Scientist: The target is a CPBP family intramembrane metalloprotease from unclassified Okeania, and the binder is a 64-residue minibinder.
Target sequence: MVLWSFLAMFFAPLIEEFFFRGVVLQKWVVKWGIKTGIIASSLFFALYHFRYDIIPLFISGLIYSILYFKNNNLISPIISHFFYNTLVAILNGIDFFLTPETERNTFMSVETYQNYIQSLLSQRIFLIAVSAPFVIYFIYKNFPKNHAIIPYYANSAKIHETS
Starting binder sequence: MTEEERKELNREIRILLGVPPSDDPPTIDEVIDVIKSIDPSDIIIGVLLDLIADVLISGKLPPV

Backbone model:
Amino acid sequence: MVLWSFLAMFFAPLIEEFFFRGVVLQKWVVKWGIKTGIIASSLFFALYHFRYDIIPLFISGLIYSILYFKNNNLISPIISHFFYNTLVAILNGIDFFLTPETERNTFMSVETYQNYIQSLLSQRIFLIAVSAPFVIYFIYKNFPKNHAIIPYYANSAKIHETS
Amino acid sequence: MTEEERKELNREIRILLGVPPSDDPPTIDEVIDVIKSIDPSDIIIGVLLDLIADVLISGKLPPV
Repeated sequence: MVLWSFLAMFFAPLIEEFFFRGVVLQKWVVKWGIKTGIIASSLFFALYHFRYDIIPLFISGLIYSILYFKNNNLISPIISHFFYNTLVAILNGIDFFLTPETERNTFMSVETYQNYIQSLLSQRIFLIAVSAPFVIYFIYKNFPKNHAIIPYYANSAKIHETS
Repeated sequence: MTEEERKELNREIRILLGVPPSDDPPTIDEVIDVIKSIDPSDIIIGVLLDLIADVLISGKLPPV
């Protein structure tokens, strides 16, 4: 595993969560309300990455914002983000070891190749159909209401209780 | 950076992390206490949902 992978696993989640949840989300929920702030900051998080796969990054932004509001701390989204990056690095490492050779390549007729591609599409559609309800349910069930206490203010109020 | 700016930064960081407010930097023990307060299922569910979203859109298909 290269040094850049370790830096990405550890420091990127820390920096990104402080910026996107600590600064952007915080300012935007105060300015525009909780729902708009979460959606807008999550979209900004996705667009900032300059990648065509905006939808998964947007969903990640929603998840990290929900964790921030649910736990009233930046530590929960930082940890979740860190473990996700680590899991992805591990899965990519496993994939690399499981596909080490060009000797797995076999001659395929046009018909066999078309059947293989079709099975990959069917597999992907099946995974989407099975998994999407869980993602939608979690986000719908746990999305903060507009009257929720903003974590920054909840934590600031604790000063007066413990002094 | 002035002394007052450093103290304010420490307070802001503590508030964001969910650590009790103070002029001092957060200690490792204080961060660990916050970690202990987090329901592990929230972290596990968050990681799984991230993975599901990534697989759905990134299209990590088996090698040909």
Both the complexes and the verdicts on binding here are computed, the verdicts coming from how predicted structures score at the interface, and none of it is measured. The starting design is the first reference. Take L56F, near the end of the binder's third helix. What does Leu56 do, and what happens when it becomes Phe?

Colleague: Binder Leu56 rests against target Leu127 and Ile128. The substitution is computed to be neutral, so the reference stays as it is. Phe56 keeps Ile128 but loses Leu127, while the backbone of binder Ser58 gains a hydrogen bond to target Arg124. One greasy side chain replaces another, which probably explains the small effect.

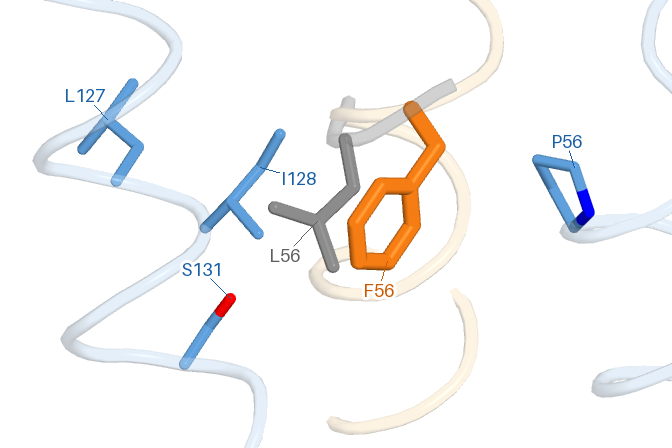
Close-up of L56F, with the old side chain in gray, the new one in orange and target residues Pro56, Leu127, Ile128 and Ser131 in blue. Dashes in these pictures mark polar contacts in a single prediction; only those that persist from model to model count as bonds in the text.

Scientist: Next is the double mutant E12W/I52N. Glu12, on the first helix, hydrogen-bonds to target Tyr152 and lies against it. Ile52, on the third, touches target Ser131. Does the pair matter?

Colleague: No clear change is predicted for the complex, and the reference is kept. Trp12 still meets Tyr152 and now reaches target Phe18, Gly22 and Val23 as well. Asn52 stays on Ser131. The wider aromatic contact may make up for the lost hydrogen bond, but with two substitutions together, neither effect can be read alone.

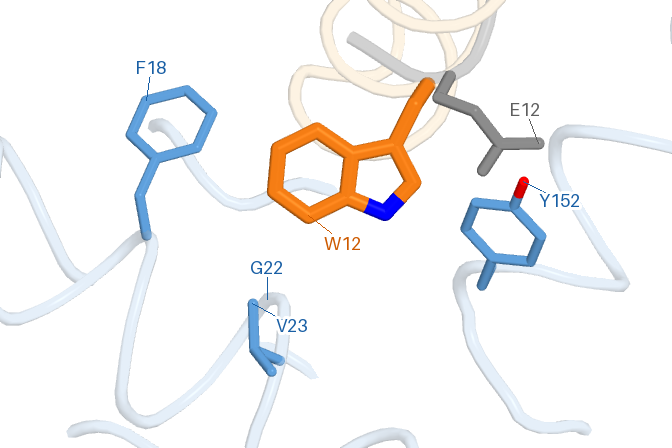
Close-up of E12W, with target residues Phe18, Gly22, Val23 and Tyr152.

Scientist: What about L16F/I38V? Both old residues look greasy.

Colleague: They are. On the first helix, binder Leu16 touches target Phe18, Gly22 and Leu74, and its backbone hydrogen-bonds to the backbone of Leu74. Ile38, in the loop before the third helix, sits against target Ile75 and Ser76. Together the substitutions are predicted to destabilize the complex. Phe16 gives up Phe18 for Tyr152, and the shorter Val38 no longer reaches Ile75. Poorer filling of greasy spots is a likely cause, though the pair can't be separated.

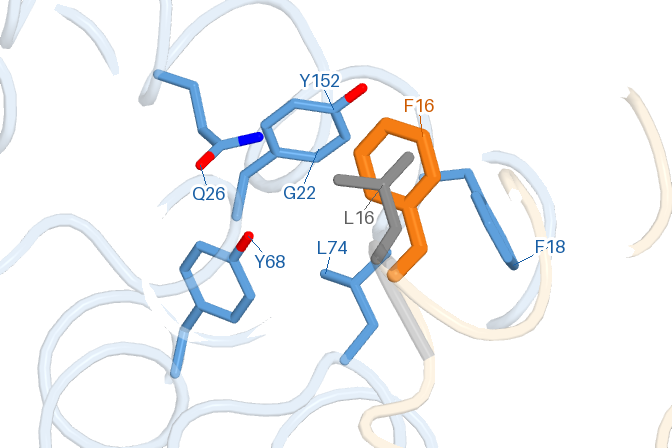
Close-up of L16F, with target residues Phe18, Gly22, Gln26, Tyr68, Leu74 and Tyr152.

Scientist: So the starting design is still the reference. Now G46Q/V47E, on the third helix. Gly46 only grazes target Ile63 and Ser80, while Val47 lies against target Ser80, Phe83 and Tyr84.

Colleague: That mutant is computed to be unfavorable. The binder settles in a shifted pose, where Gln46 touches target Tyr64 and Glu47 keeps only Phe83. Binder Asp50 also loses its contacts with Tyr64. A charged side chain in place of a greasy one, beside added bulk at a glycine, plausibly disturbs the fit, but the blame can't be divided.

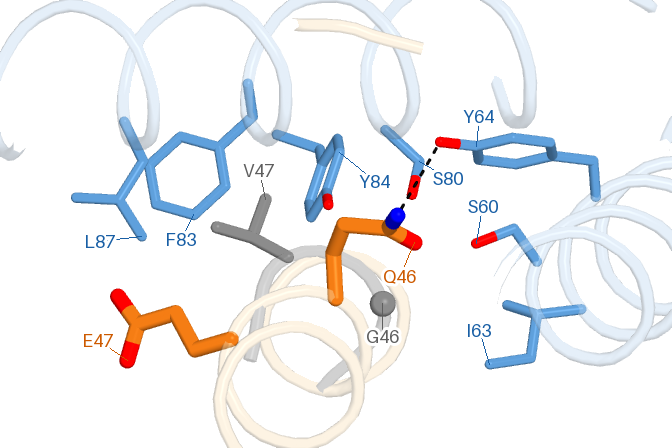
Close-up of G46Q/V47E, with the old binder laid onto the new pose and target residues Ser60, Ile63, Tyr64, Ser80, Phe83, Tyr84 and Leu87.

Scientist: D54E keeps the charge and lengthens the side chain. What is Asp54 doing on the third helix?

Colleague: It hydrogen-bonds to target Tyr84 and lies against it, with the like-charged target Asp53 nearby. Lengthening it leaves predicted binding about where it was, and nothing is carried forward. Glu54 trades Tyr84 for a salt bridge with target Arg51, still close to Asp53. One polar contact seems to stand in for another.

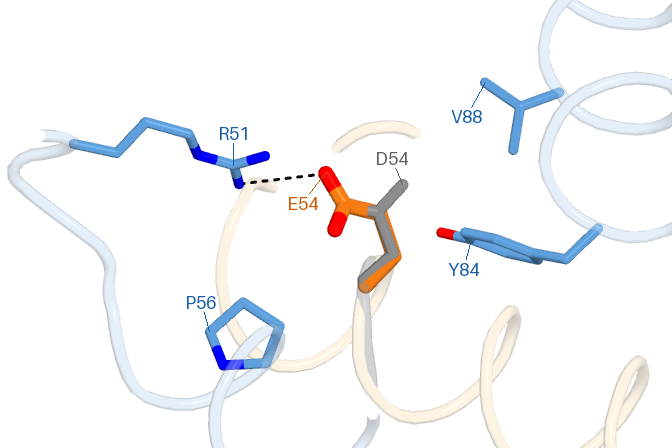
Close-up of D54E, with target residues Arg51, Pro56, Tyr84 and Val88.

Scientist: Here is L56F again, now joined with S58G. Leu56 touches target Leu127 and Ile128, and Ser58 just brushes target Arg124. Does the pairing change the picture?

Colleague: It does: L56F/S58G is predicted to stabilize the complex and becomes the new reference. Phe56 now touches target Leu127 and Ser131, and the backbone of Gly58 hydrogen-bonds to Arg124. That backbone bond also appeared with L56F alone, which was neutral, so it can't be the whole story. Glycine may let the chain adjust around the larger ring, but S58G isn't tested by itself.

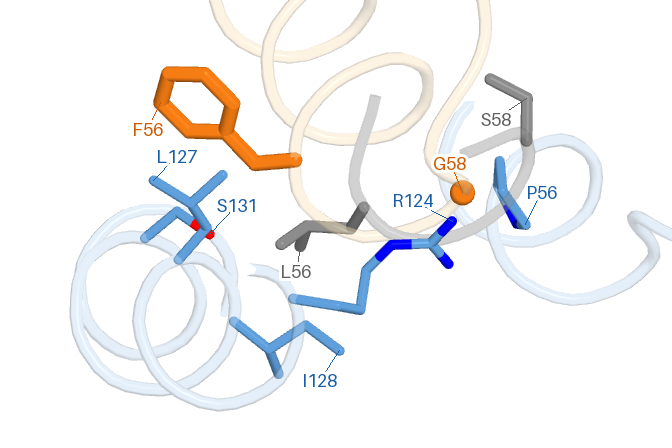
Close-up of L56F/S58G, with target residues Pro56, Arg124, Leu127, Ile128 and Ser131.

Scientist: Starting from that reference, D54P takes away the Asp54 side chain that hydrogen-bonds to target Tyr84. Does a proline on the helix do harm?

Colleague: Little, according to the model: the substitution is computed to be neutral and is not kept. Pro54 loses Tyr84 and only skims target Arg124. Binder Phe56 swaps Leu127 for target Pro56, and Val55 picks up Ile128. With D54E neutral too, the bond to Tyr84 looks dispensable.

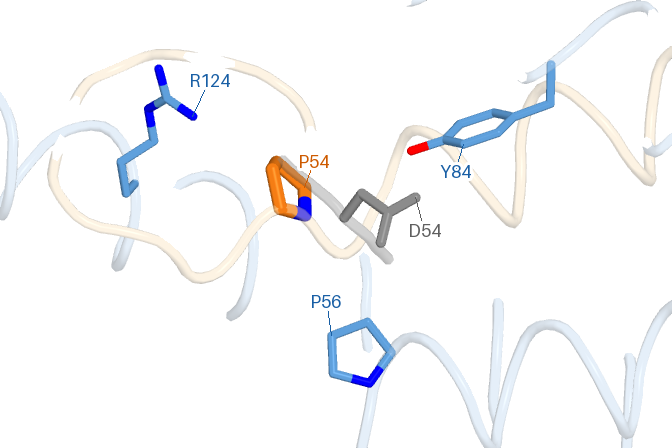
Close-up of D54P, with target residues Pro56, Tyr84 and Arg124.

Scientist: I38L is about as gentle as a substitution gets. Ile38 sits on target Ile75 and Ser76. Can Leu do the same job?

Colleague: Not in the prediction, which has this mutant destabilizing the complex. Leu38 keeps Ser76 and gains target Asn71 but misses Ile75. Binder Leu61 also loses target Leu91 and Asn92. The two side chains are equal in size and greasiness, so the difference is probably one of shape. The reference is unchanged.

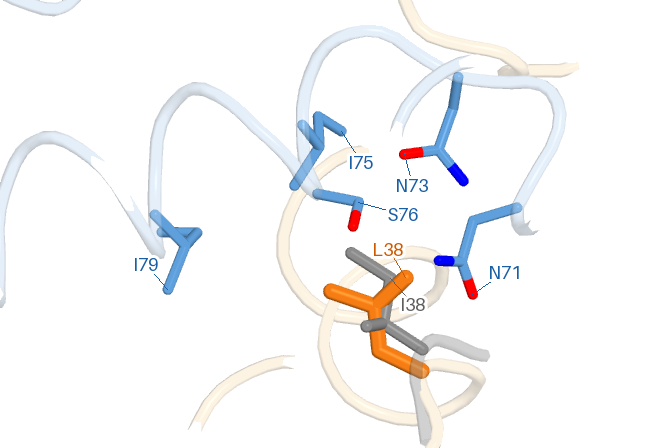
Close-up of I38L, with target residues Asn71, Asn73, Ile75, Ser76 and Ile79.

Scientist: D50N removes a charge in the middle of the third helix. What does Asp50 hold there?

Colleague: It hydrogen-bonds to target Ser60 and Tyr64 and also touches Tyr84. The substitution is computed to be favorable, and D50N joins the reference. Asn50 keeps the bond to Ser60 and the contact with Tyr84, while its backbone gains a hydrogen bond to Tyr84. Tyr64 drops away. Since the partners are uncharged, a neutral amide probably costs less to bury than a carboxylate.

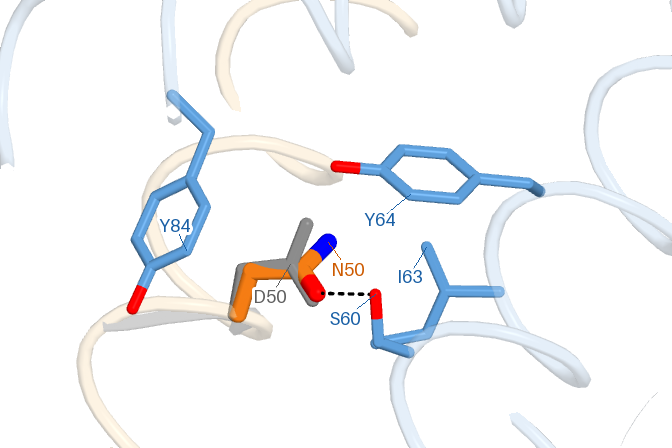
Close-up of D50N, with target residues Ser60, Ile63, Tyr64 and Tyr84.

Scientist: V19L lies in the loop after the first helix, where Val19 has no lasting contact with the target. Is anything expected from it?

Colleague: Yes, the V19L mutant is predicted to stabilize the complex, so it is the reference from here on. Leu19 itself only grazes target Asn155. Around it, the backbone of binder Gly18 hydrogen-bonds to target Lys158, Pro20 meets Lys158 and Ile15 reaches Ser156, while Pro21 leaves Ile159. The larger side chain may help settle the loop, but the contacts don't establish that.

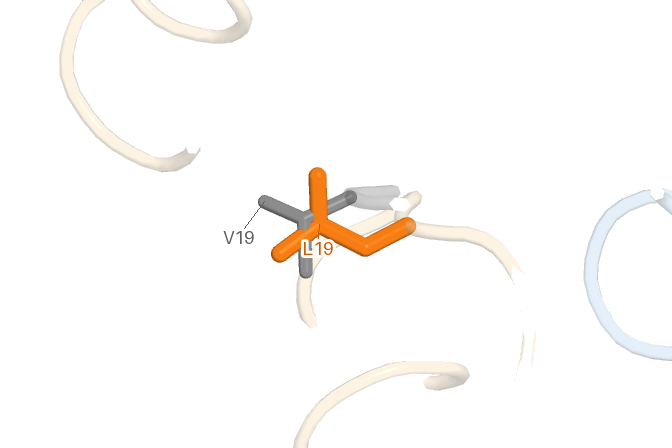
Close-up of V19L, where no target residue is close enough to be drawn.

Scientist: E30D shortens an acidic side chain on the second helix. Glu30 only just reaches target His160.

Colleague: Shortening it makes no real difference to the predicted complex, and Glu30 stays. Asp30 has no lasting contact with the target. So slight a touch probably contributes little in the first place.

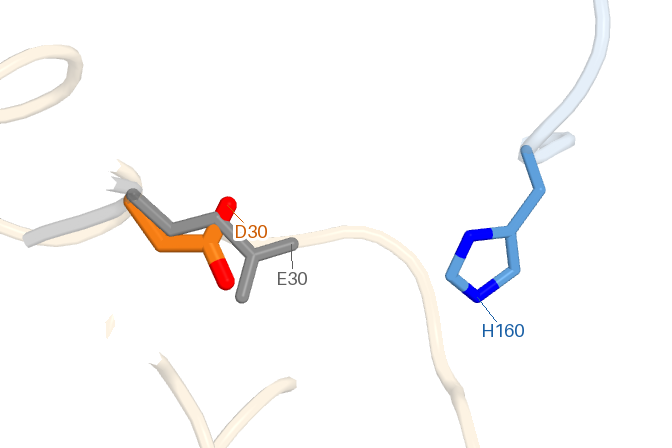
Close-up of E30D, with target residue His160.

Scientist: P62E is in the tail after the third helix. Pro62 touches target Val88, and its backbone hydrogen-bonds to target Asn92. What does a charge do there?

Colleague: It is computed to be favorable, and P62E is carried forward. Glu62 forms a salt bridge with target Arg51, although the like-charged Asp53 is close by. Binder Leu61 takes over the backbone hydrogen bond to Asn92, and Lys60 now touches Asp53. Attraction between opposite charges is the likely gain.

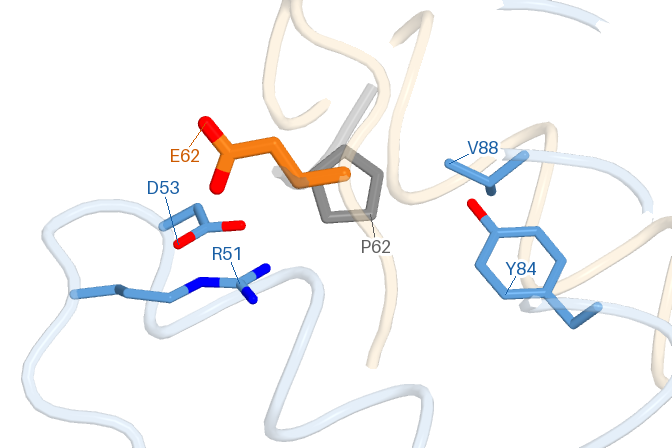
Close-up of P62E, with target residues Arg51, Asp53, Tyr84 and Val88.

Scientist: Back to position 56, with F56H. Phe56 lies on target Leu127 and Ser131 in this reference. Is any aromatic ring good enough?

Colleague: Apparently not, as His56 is predicted to destabilize the complex. It still touches both Leu127 and Ser131, but the binder's tail loses the Glu62 salt bridge with Arg51 and the Lys60 contact with Asp53. A more polar ring probably suits Leu127 less well than Phe does.

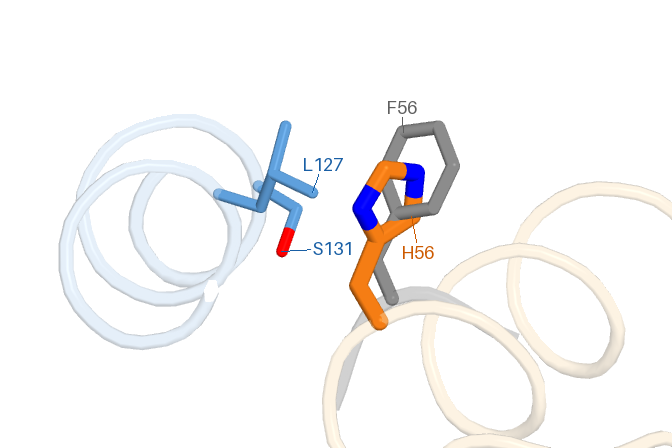
Close-up of F56H, with target residues Leu127 and Ser131.

Scientist: I15V/I38N trims one Ile and makes another polar. Ile15, on the first helix, touches target Tyr152 and Ser156, with a backbone hydrogen bond to Asn155. Ile38 is still on Ile75 and Ser76.

Colleague: The double mutant is computed to be unfavorable and is dropped. Val15 keeps all of those contacts. Asn38 hydrogen-bonds to target Asn73 and touches Asn71 and Ser76, but leaves Ile75. Swapping a greasy side chain for a polar one beside Ile75 is the likelier problem, though the two aren't tested separately.

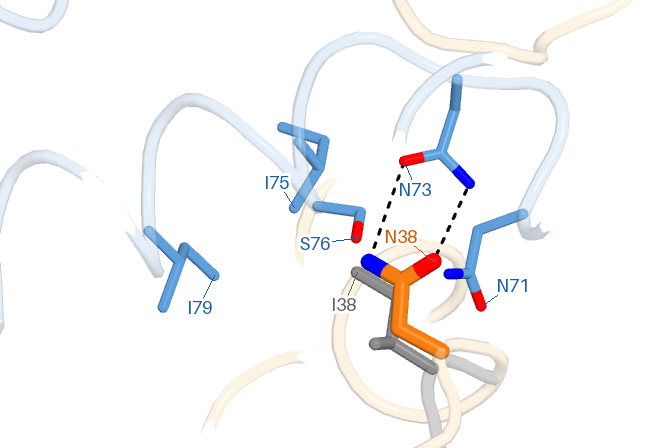
Close-up of I38N, with target residues Asn71, Asn73, Ile75, Ser76 and Ile79.

Scientist: F56W, then, which puts the largest ring in place of Phe56 on Leu127 and Ser131. Too big?

Colleague: The model sees neither gain nor loss, so Phe56 remains. Trp56 hydrogen-bonds to Ser131 and spreads over target Ile59, Ile128, Ala132 and Val135. Against that, the Glu62 salt bridge with Arg51 is lost, as is the Asn50 backbone bond to Tyr84. The new contacts and the losses may roughly cancel.

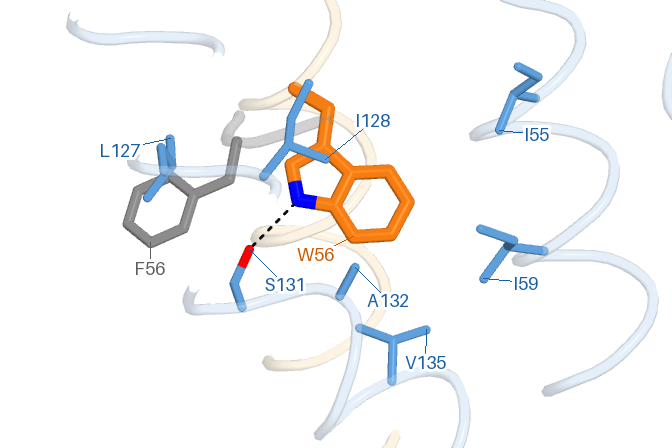
Close-up of F56W, with target residues Ile55, Ile59, Leu127, Ile128, Ser131, Ala132 and Val135.

Scientist: D42F replaces an acid at the start of the third helix. Asp42 makes a salt bridge with target Lys70 and a hydrogen bond to target Asn71. Could an aromatic ring serve instead?

Colleague: It is predicted to destabilize the complex. Phe42 touches target Leu67 and Lys70 but can replace neither polar bond, and binder Ile43 loses Ile79 and Phe83. Losing the negative charge opposite a lysine is the plain explanation. Asp42 stays in the reference.

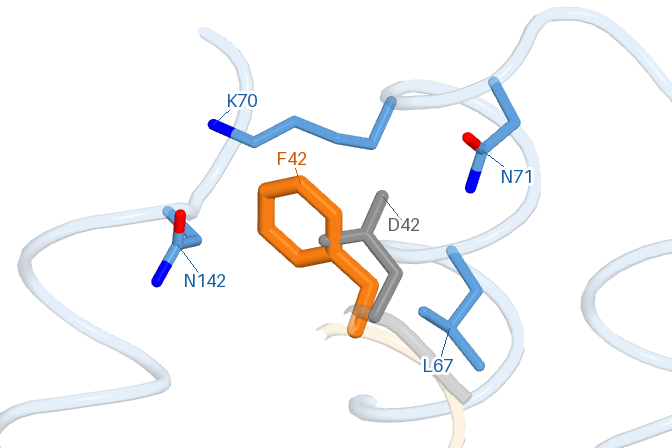
Close-up of D42F, with target residues Leu67, Lys70, Asn71 and Asn142.

Scientist: F56Y/P63I is next. Phe56 is as before, and Pro63, in the tail, touches target Asn85 while its backbone hydrogen-bonds to Arg51.

Colleague: This pair is computed to be unfavorable, and the reference holds. Yet Tyr56 keeps Leu127 and Ser131, and Ile63 keeps both old contacts and adds Val88. The one loss seen is the Asn50 backbone bond to Tyr84. The contacts don't really explain the result, nor show which substitution is responsible.

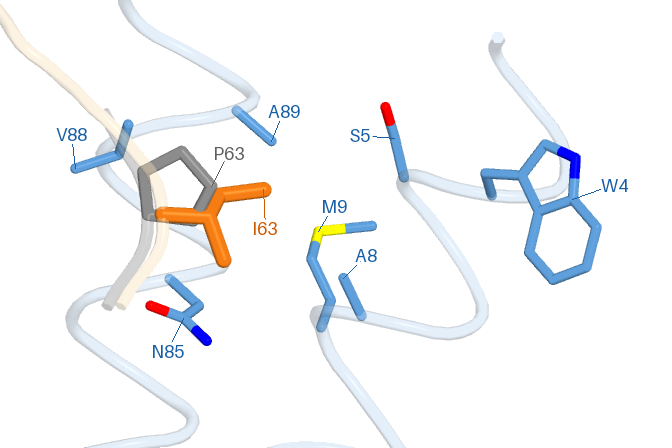
Close-up of P63I, with target residues Trp4, Ser5, Ala8, Met9, Asn85, Val88 and Ala89.

Scientist: E12M tests position 12 without a partner. Glu12 still hydrogen-bonds to target Tyr152. How much is that bond worth?

Colleague: Not much, it seems: the mutant is computed to be neutral, and Glu12 is retained. Met12 merely skims Tyr152, while binder Leu16 picks up a contact with the same tyrosine. That neighbor may cover part of the loss.

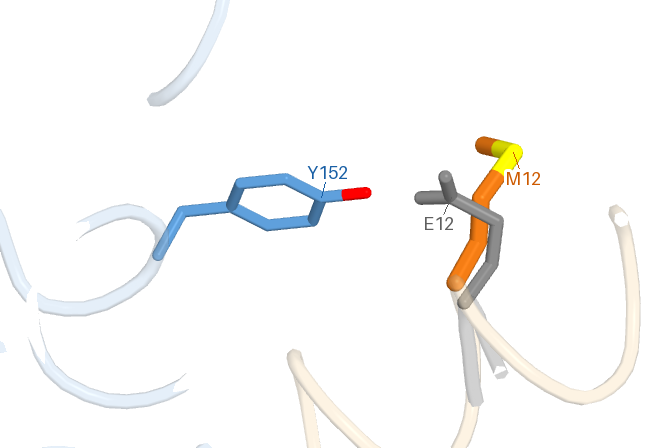
Close-up of E12M, with target residue Tyr152.

Scientist: And E30L/I38G? Glu30 grazes target His160, and Ile38 covers Ile75 and Ser76.

Colleague: Together they are predicted to destabilize the complex, so neither is kept. Leu30 has no lasting contact, and Gly38 only brushes Asn71. Binder Val31 moves onto Ile75, but the Glu62 salt bridge with Arg51 disappears. Glycine has no side chain to cover Ile75, which probably matters most, though the pair leaves some doubt.

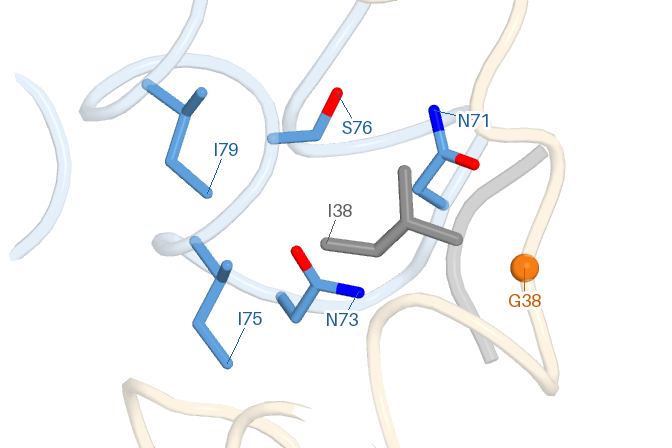
Close-up of I38G, with target residues Asn71, Asn73, Ile75, Ser76 and Ile79.

Scientist: Which design is the best overall, then?

Colleague: The P62E mutant, which carries V19L, D50N, L56F, S58G and P62E. It is predicted to bind far better than the starting design, and its modelled interface is confident.
Final binder sequence: MTEEERKELNREIRILLGLPPSDDPPTIDEVIDVIKSIDPSDIIIGVLLNLIADVFIGGKLEPV

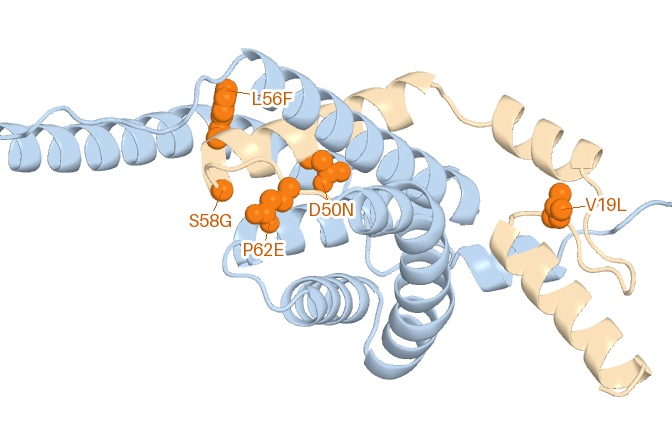
The whole final complex, with the target in pale blue, the binder in pale orange and the side chains that differ from the start as orange spheres.

Scientist: What does this target want from a binder?

Colleague: The predictions favor a greasy third helix with a few well-placed polar groups. Position 38 wants Ile: Val, Leu, Asn and Gly all lose target Ile75 and all come out worse, although only Leu is tested alone. Position 56 suits a large, nonpolar ring. Phe is kept, Trp is level with it, His is worse, and Tyr is worse only in company with P63I. Phe's own gain appears only alongside S58G.

Scientist: And the polar positions?

Colleague: Position 42 calls for an acid facing target Lys70, and position 62 gains from one facing Arg51. At position 50, among Ser60, Tyr64 and Tyr84, neutral Asn is favored over Asp. So charge pays where an opposite charge waits, and is best avoided where the partners are neutral. Glu12, Glu30 and Asp54 look replaceable, since their single substitutions change little.

Scientist: What else should be left alone?

Colleague: Leu16 and Val47 are probably best kept greasy and close to their present size, but both were changed only in pairs, so that is tentative. Leu at position 19 helps for reasons the contacts don't show. Ile43 and Leu49 also cover greasy target surface in the model, but neither is tested.